# Nanobody replacements against a 3-keto-disaccharide hydrolase domain-containing protein

A phenylalanine stands out on one strand of the target, a 3-keto-disaccharide hydrolase domain-containing protein, in a site otherwise rich in small and charged residues.

Target sequence: MRTRLSALLLGLATLGAADAPKTLSEAPATLLAQTDKLVGADEMTKGSPALAWKIAKGRWERTTLGTSGAELPADKNNAVIRLPVKLESFVLAFDVRLDGAASLAFTINNAKEQLARVIIAPTHVSLRRDDYDGNGPEKAFTLFTQPMSIDAGTWHTVVFEMVGDTVVLTVDGKISGWGSEPAYAKEIRANPGFHIDGTFATVRNVRLWTAKAEPKPTWAEKKGALPRPLEKPRK

Starting nanobody: DVQLQASGGGSVQAGGSLRLSCVASQNTGNLLYMGWYRQVPGSQRERVALIFADVKYYAGSVEGRFTISRDNAKNSIYLQMNNLKPEDSAVYYCRAFGDSVYWGQGTQVTVSS

Predicted structure:
């Protein structure tokens, strides 16, 4: 009886330590999302298996450090790469290093337009609702911004969560902000991507997870501890 | 660990030319991004030129006058500086982007009017 229990304890040991943690197989910490299934993962490095990224503009190069992007001088526009997938509620995580670029943005679209973006810049990080209806009445505005210094050559972690009408940004596991837009609950989500302003930035360790439709039970409490989002003026 | 050795600075009259060299000490196998920066006392370093894969970038103030080039076999980059102006006087630094960000020692360029 005790021998069997002892063997079970040893056999169960937590020998997950014998399987080295895989940075891309573990779901990131989240505030809002109940992370569900892995959709895709990409180290973004030279020689590693790649997701089906599509380059829309600029020069993108997989290196031993990650995938680096820069505007082409002739384009006079951001460098852009996208993953052509459709999503509902989701979590996306990546690492970013700015090496001269004015910013890197992560974007998520509806069928035609950008819905939301994360902006990582040398002087701040921010979360923005985009003008998702194009010529309609809605306009882009900032949901959350945090002044901070992001020095060239430093790596920063980013987690983006989108569940229902709510988005959450977490940088370096410590700097978090959120916002909501009722229309998000009705939009499909598509083509997560990166935009780089200037020359250059590098991304690595991209992971994309589905999330359950319901937020974490703890979200209401966690939300209360975060800065209040900037709000669109009332009519 | 990468060490960068910059050389080729000196004094020249306005309108003259200089060629800077920067050699990386280790076999990186892929010197994908390297660049030239310059600094005058009391100012921040400014990027003068960058080579990224097969694409070259220049500051507006030097475009058409300076040319960056790379020789991967020698782990080197160069900056050909033509039609030099007194405002080009500065300490020039090479920079490499690899597993870390590396700087070379500066080389002085002085352009007399």
């Amino acid at each position: 009886m005790r021998t069997r229990l002892s063997a079970l304890l040893l056999g169960l040991a937590t020998l997950g330590a014998a399987d080295a943690p895989k940075t891309l197989s573990e779901a990131p910490a989240t505030l809002l999302a109940q992370t569900d299934k892995l959709v895709g993962a990409d180290e973004m490095t030279k020689g590693s298996p790649a997701l089906a990224w599509k380059i829309a503009k600029g020069r993108w190069e997989r290196t031993t450090l990650g995938t680096s992007g820069a505007e082409l001088p002739a384009d006079k526009n951001n460098a852009v790469i996208r993953l052509p997938v459709k999503l509902e509620s989701f979590v996306l995580a990546f690492d970013v290093r700015l090496d001269g670029a004015a910013s890197l943005a992560f974007t998520i679209n509806n069928a035609k337009e950008q819905l939301a973006r994360v902006i990582i810049a040398p002087t701040h990080v921010s979360l923005r609702r985009d003008d998702y209806d194009g010529n309609g009445p809605e306009k882009a505005f900032t949901l959350f911004t945090q002044p901070m210094s992001i020095d060239a050559g430093t790596w920063h972690t980013v987690v983006f969560e989108m569940v229902g009408d709510t988005v959450v940004l977490t940088v370096d596991g410590k700097i978090s902000g959120w916002g909501s837009e009722p229309a998000y609950a009705k939009e499909i989500r598509a083509n997560p991507g990166f935009h780089i302003d200037g020359t250059f930035a590098t991304v690595r360790n991209v992971r994309l997870w589905t999330a359950k439709a319901e937020p974490k039970p703890t979200w209401a409490e966690k939300k209360g501890a975060l800065p209040r989002p900037l709000e669109k003026p009332r009519k | 660990d990468v060490q960068l050795q910059a050389s080729g600075g000196g004094s020249v009259q306005a309108g003259g030319s200089l060629r800077l060299s920067c050699v990386a000490s280790q076999n990186t196998g892929n010197l994908l991004y390297m660049g030239w920066y310059r600094q005058v006392p009391g100012s921040q370093r400014e990027r003068v030129a960058l080579i990224f894969a097969d694409v070259k970038y220049y500051a507006g103030s030097v475009e058409g006058r300076f040319t960056i080039s790379r020789d991967n076999a020698k782990n080197s980059i160069y900056l050909q500086m033509n039609n030099l102006k007194p405002e080009d006087s500065a300490v020039y630094y090479c920079r490499a982007f690899g597993d870390s960000v590396y700087w070379g020692q500066g080389t002085q360029v002085t352009v007399s009017s």

All structures and changes in binding described here were computed, and none was measured experimentally. Residues are numbered sequentially along each chain, without an antibody numbering scheme. Each candidate was compared with the parent sequence, meaning the best design up to that point.

## Candidate 1: Leu50 to Tyr

Replacing Leu50 with Tyr in the binder's CDR2 was predicted to weaken binding greatly. Leucine had rested against target Phe200, whereas the tyrosine variant could not be placed reliably on the target. A larger, more rigid side chain may not have fitted beside that ring. The starting design remained the parent sequence.

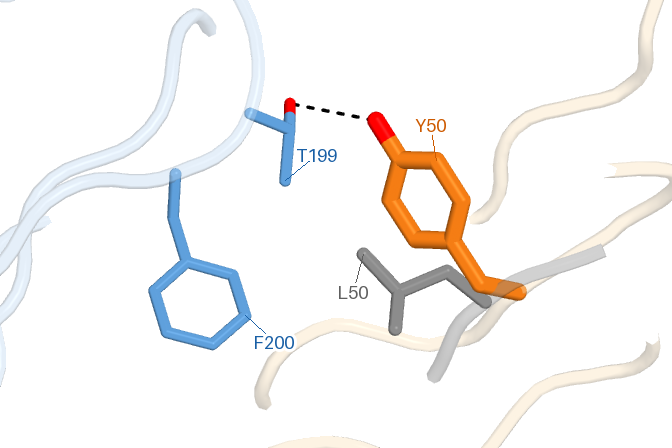
Leu50 to Tyr near target Thr199 and Phe200, with the old side chain gray, the new one orange and target residues blue. Here and below, any dashes link polar atoms that lie close in one sampled model; the text counts only contacts that most of the models share.

## Candidate 2: Gly29 to Asp, Leu32 to Ile, Phe97 to Arg

Gly29 to Asp and Leu32 to Ile in CDR1, with Phe97 to Arg in CDR3, gave a better predicted binder. Where glycine had made no consistent contact, Asp29 formed a salt bridge with target Lys46. Ile32 kept leucine's contact with target Thr63 and also reached Leu65.

Binder Phe97 had lain against target Asp99 and Phe200. Arginine gave up the aromatic contact but formed a salt bridge with that aspartate, despite sitting near the target's own Arg97. Elsewhere, CDR2 gained contacts with target Glu61 and Phe200, while binder Tyr33 left target Ser68 and binder Arg47 lost its hydrogen bond to the backbone of target Thr199.

The new charge pairs plausibly outweighed the losses, though no replacement was tested alone. All three were carried forward.

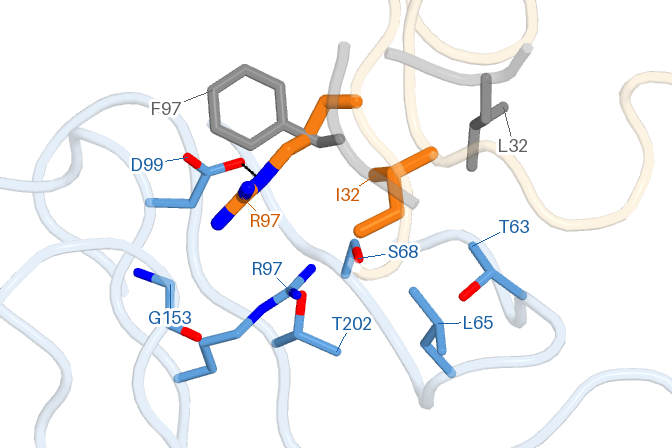
Phe97 to Arg and Leu32 to Ile, with target residues including Thr63, Leu65, Arg97 and Asp99.

## Candidate 3: Leu50 to Ile, Phe52 to Ile, Asp54 to Thr

The CDR2 replacements Leu50 to Ile, Phe52 to Ile and Asp54 to Thr produced a far poorer predicted binder. In the parent sequence, Leu50 touched target Phe200, Asp54 formed a salt bridge with target Arg59, and Phe52 spread across target Arg59, Glu61, Ser68, Gly69, Ala70 and Phe200. The candidate had no dependable binding geometry and was dropped. Losing both a flat ring and a charge pair could explain this.

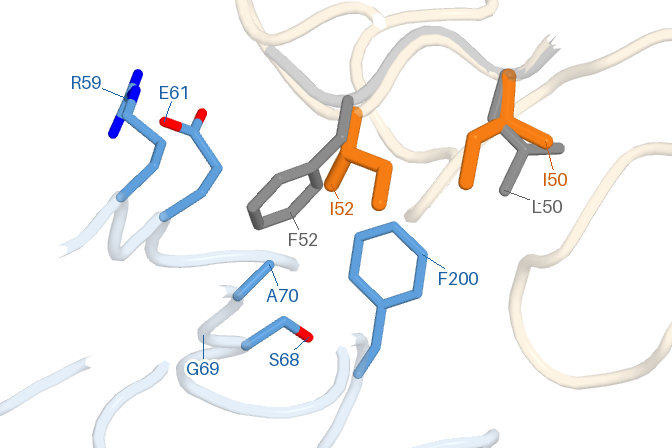
Phe52 to Ile and Leu50 to Ile laid onto the parent's pose, beside target residues including Arg59, Gly69 and Phe200.

## Candidate 4: Lys56 to Ala, Asp99 to Glu

Lys56 to Ala in CDR2 and Asp99 to Glu in CDR3 were together predicted to strengthen binding. Binder position 56 only grazed target Pro73, before and after. Binder Asp99 had touched target Leu65 and hydrogen bonded through its backbone to target Arg97, while glutamate merely brushed both.

The gains appeared at binder Asp29, which now packed against target Lys46 and made backbone hydrogen bonds with target Thr64. Binder Arg97 lost its packing against target Asp99 but kept the salt bridge. Contacts at the replaced positions did not explain the improvement. Both replacements entered the parent sequence.

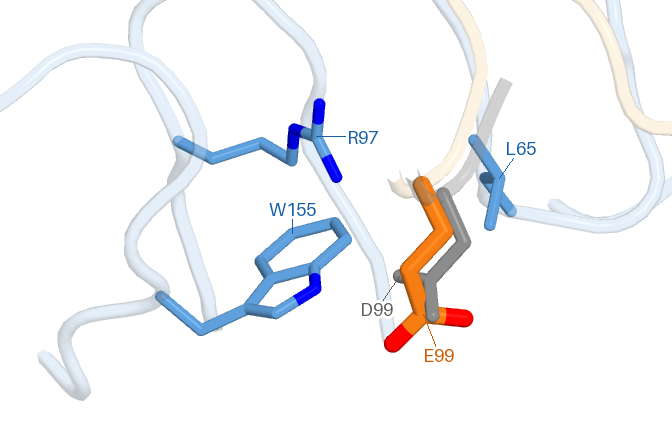
Binder Asp99 to Glu beside target Leu65, Arg97 and Trp155.

## Candidate 5: Tyr33 to Phe

Tyr33 to Phe in CDR1 made a poorer predicted binder. Both rings lay against target Phe200, but neighboring Ile32 lost the contact it had by then acquired with that residue, and binder Asn30 gained a hydrogen bond to target Thr64. The hydroxyl may have helped position the loop, although it showed no hydrogen bond to the target. Tyrosine was kept.

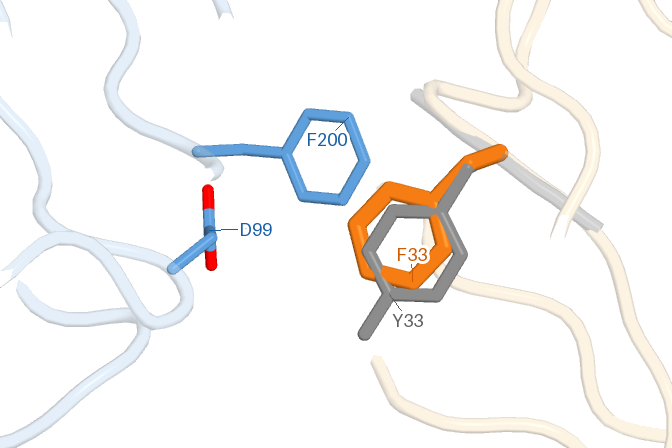
Tyr33 to Phe with target Asp99 and Phe200.

## Candidate 6: Asp29 to Ser, Phe52 to Trp, Glu99 to Asp

Predicted binding weakened sharply with Asp29 to Ser, Phe52 to Trp and Glu99 to Asp. No trustworthy complex emerged. Serine removed the charge that had paired with target Lys46, and tryptophan may have been too bulky for the strand surface under Phe52. Aspartate at binder position 99 had been compatible with earlier complexes, making it a less likely cause. The parent sequence stood.

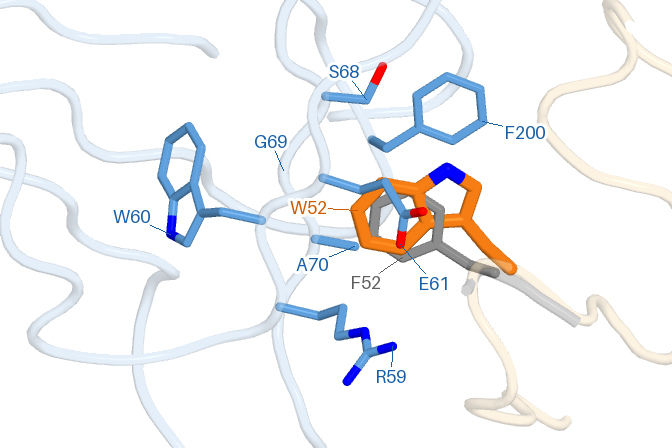
Phe52 to Trp among target residues including Arg59, Trp60, Glu61 and Phe200.

## Candidate 7: Asp29 to Gly, Asn30 to Ser, Arg97 to Leu

The candidate carrying Asp29 to Gly, Asn30 to Ser and Arg97 to Leu was a poorer predicted binder. Gly29 lost the links to target Lys46 and Thr64, only skimming Thr63 and Thr64, and binder position 30 stayed peripheral. Leu97 touched target Asp99 but could not form a salt bridge, while binder Ile32 and Tyr57 both left target Phe200. Removing the like charge near target Arg97 apparently did not compensate, and the replacements were discarded.

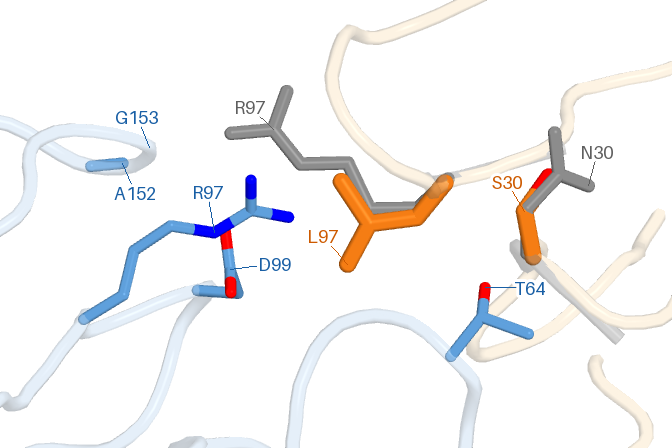
Binder Arg97 to Leu and Asn30 to Ser, with target residues including Thr64, Arg97 and Asp99.

## Candidate 8: Leu31 to Ile, Phe52 to Lys, Arg97 to Phe

Combining Leu31 to Ile, Phe52 to Lys and Arg97 to Phe was predicted to weaken binding severely. The candidate's placement was uncertain. Binder Leu31 had hardly met target Thr63, and Phe97 had been accommodated in the starting design. Lys52 was therefore the likeliest cause, since it exchanged a broad ring for a positive charge near target Arg59, but its effect was not isolated. Nothing was carried forward.

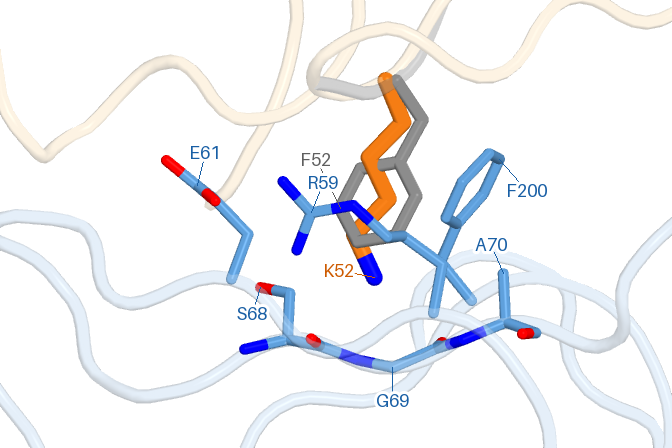
Phe52 to Lys laid onto the parent's pose, near target residues including Arg59, Glu61 and Phe200.

## Candidate 9: Gly98 to Gln

Gly98 to Gln in CDR3 was enough to give a far poorer predicted binder. The glycine backbone had hydrogen bonded to target Arg97, and with glutamine no reliable arrangement was found. Glycine needs little room and permits unusual backbone angles, either of which may have mattered here. It stayed in the parent sequence.

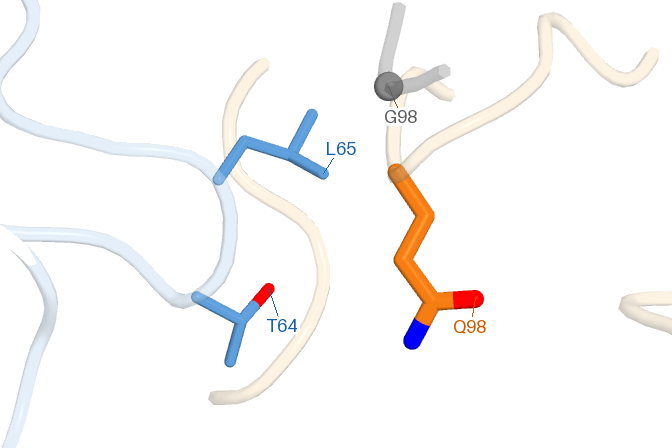
Gly98 to Gln near target Thr64 and Leu65.

## Candidate 10: Ile32 to Pro, Tyr33 to Trp, Phe52 to Trp

With Ile32 to Pro, Tyr33 to Trp and Phe52 to Trp, modelled binding was much weaker. All three original side chains had met target Phe200, with Ile32 also touching target Leu65 and Asp99. The new contacts could not be established. Proline may have distorted CDR1, and two tryptophans may have crowded the central ring. The set was dropped.

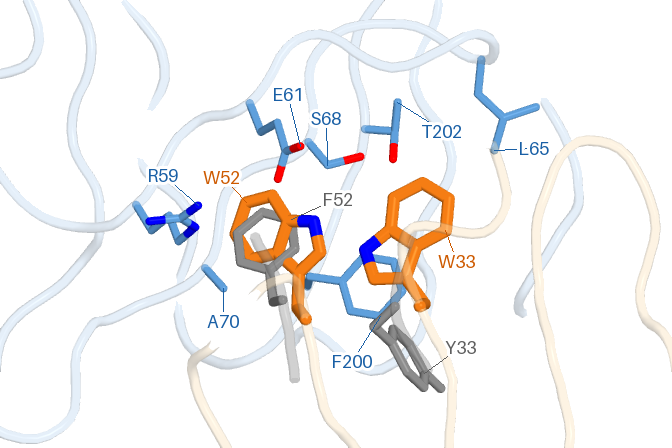
Phe52 to Trp and Tyr33 to Trp, with target residues including Glu61, Ser68 and Phe200.

## Candidate 11: Asp29 to Glu

Asp29 to Glu was predicted to weaken binding. Aspartate had engaged target Lys46 through its side chain and Thr64 through its backbone. Glutamate held no lasting contact, and binder Ile32 lost target Phe200. Because the charge was unchanged, side-chain length seemed to matter for seating this loop. Aspartate was retained.

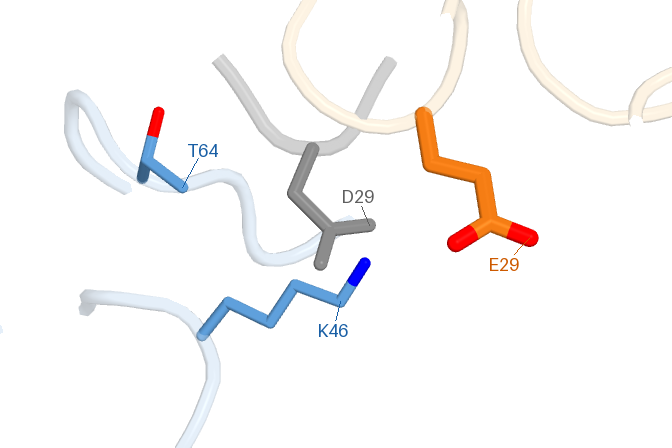
Asp29 to Glu beside target Lys46 and Thr64.

## Candidate 12: Asp29 to Thr, Tyr33 to Asp, Gly98 to Lys

Asp29 to Thr, Tyr33 to Asp and Gly98 to Lys yielded a much poorer predicted binder. It had no well-defined position on the target and was set aside. Each replacement had a plausible cost: Thr29 lacked the charge for target Lys46, Asp33 offered target Phe200 a carboxylate instead of a ring, and Lys98 added bulk where glutamine had already been unfavorable.

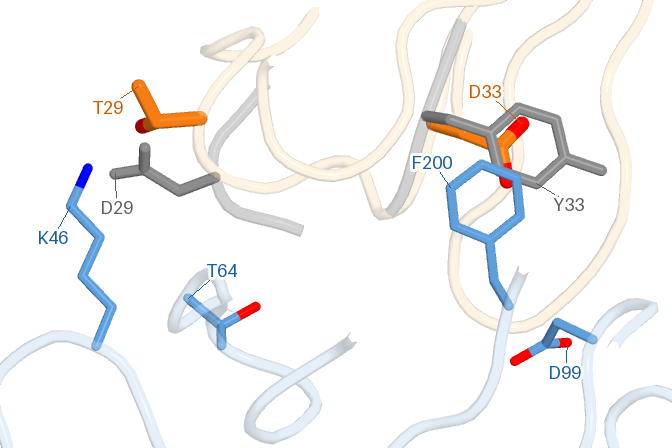
Asp29 to Thr and Tyr33 to Asp laid onto the parent's pose, with target Lys46, Thr64, Asp99 and Phe200.

## Candidate 13: Leu31 to Thr, Glu99 to Gly

Leu31 to Thr with Glu99 to Gly greatly weakened predicted binding. Leu31 had only brushed target Thr63, as Glu99 had target Leu65 and Arg97, yet the candidate could not be placed with confidence. Such light contacts did not explain the loss, which may instead have reflected altered loop shape. The parent sequence was unchanged.

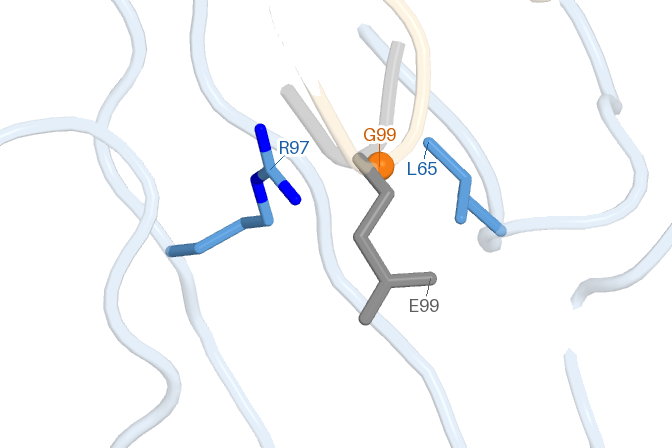
Glu99 to Gly laid onto the parent's pose, beside target Leu65 and Arg97.

## Candidate 14: Val101 to Asp

Val101 to Asp in CDR3 gave a better predicted binder. Neither residue made sustained contact with the target, so the interface offered no direct explanation. An indirect effect on CDR3 conformation or charge was possible. Asp101 joined the parent sequence.

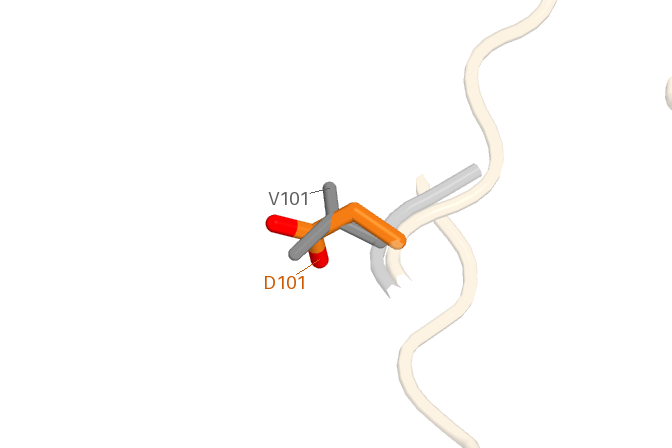
Val101 to Asp, with no target residue close enough to be drawn.

## Candidate 15: Ile32 to Gln, Asp54 to Tyr

Ile32 to Gln and Asp54 to Tyr were predicted to weaken binding by a wide margin. Ile32 had nestled against target Leu65, Asp99 and Phe200, and Asp54 had paired with target Arg59. No credible complex was obtained, perhaps because glutamine suited that largely nonpolar patch poorly, tyrosine removed the salt bridge, or both. Neither was kept.

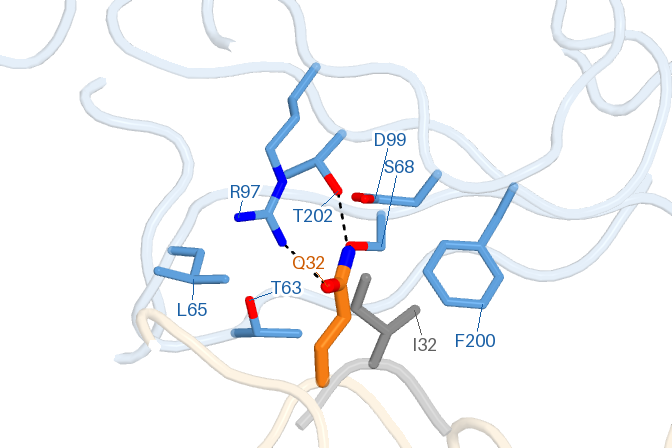
Ile32 to Gln among target residues including Leu65, Asp99 and Phe200.

## Candidate 16: Asp29 to Leu

Asp29 to Leu resulted in a poorer predicted binder. The salt bridge to target Lys46 and the backbone hydrogen bond with target Thr64 disappeared, and leucine found no stable partner. Binder Asn30 gained a hydrogen bond to Thr64, which apparently did not make up the difference. Aspartate stayed.

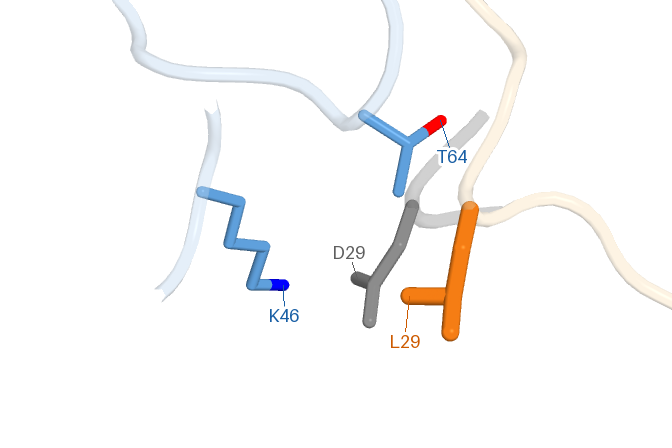
Asp29 to Leu beside target Lys46 and Thr64.

## The resulting design and the target's preferences

Candidate 14 was the best overall, a far better predicted binder than the start, with a confidently modelled interface. It carried Gly29 to Asp, Leu32 to Ile, Lys56 to Ala, Phe97 to Arg, Asp99 to Glu and Val101 to Asp.

Final sequence: DVQLQASGGGSVQAGGSLRLSCVASQNTDNLIYMGWYRQVPGSQRERVALIFADVAYYAGSVEGRFTISRDNAKNSIYLQMNNLKPEDSAVYYCRARGESDYWGQGTQVTVSS

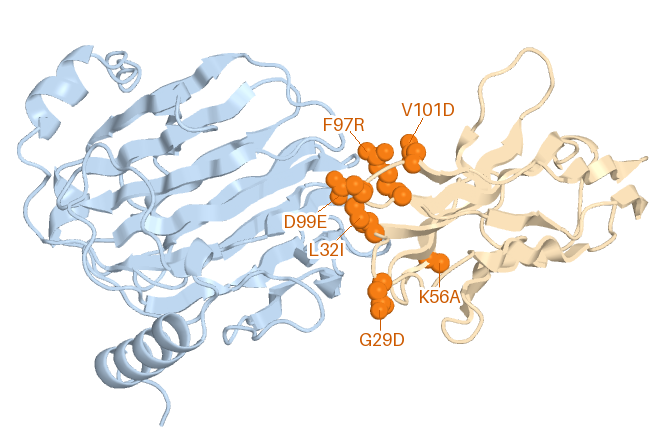
The whole final complex, with the target pale blue, the binder pale orange and side chains that differ from the start as orange spheres.

The predictions favored a closely fitted nonpolar cluster around target Phe200, with aliphatic side chains at binder positions 32 and 50, tyrosine at 33 and phenylalanine at 52. Binder Tyr57, which was never varied, joined this cluster and hydrogen bonded to the backbone of target Glu71.

Around that center they favored complementary charges: binder Asp29 with target Lys46, binder Asp54 with target Arg59, and binder Arg97 with target Asp99. Only position 29 was tested alone, and there aspartate did better than glutamate or leucine. In CDR3 they favored glycine at 98, whose backbone bonded to target Arg97, and aspartate over valine at 101, away from the interface.

The predictions argued against enlarging Leu50 or Gly98, removing the Tyr33 hydroxyl, and lengthening or neutralizing Asp29. Every combination that replaced Phe52 or Asp54 also fared far worse. Even the lightly contacting Leu31 and Glu99 called for caution, since changing them together to threonine and glycine sharply weakened predicted binding.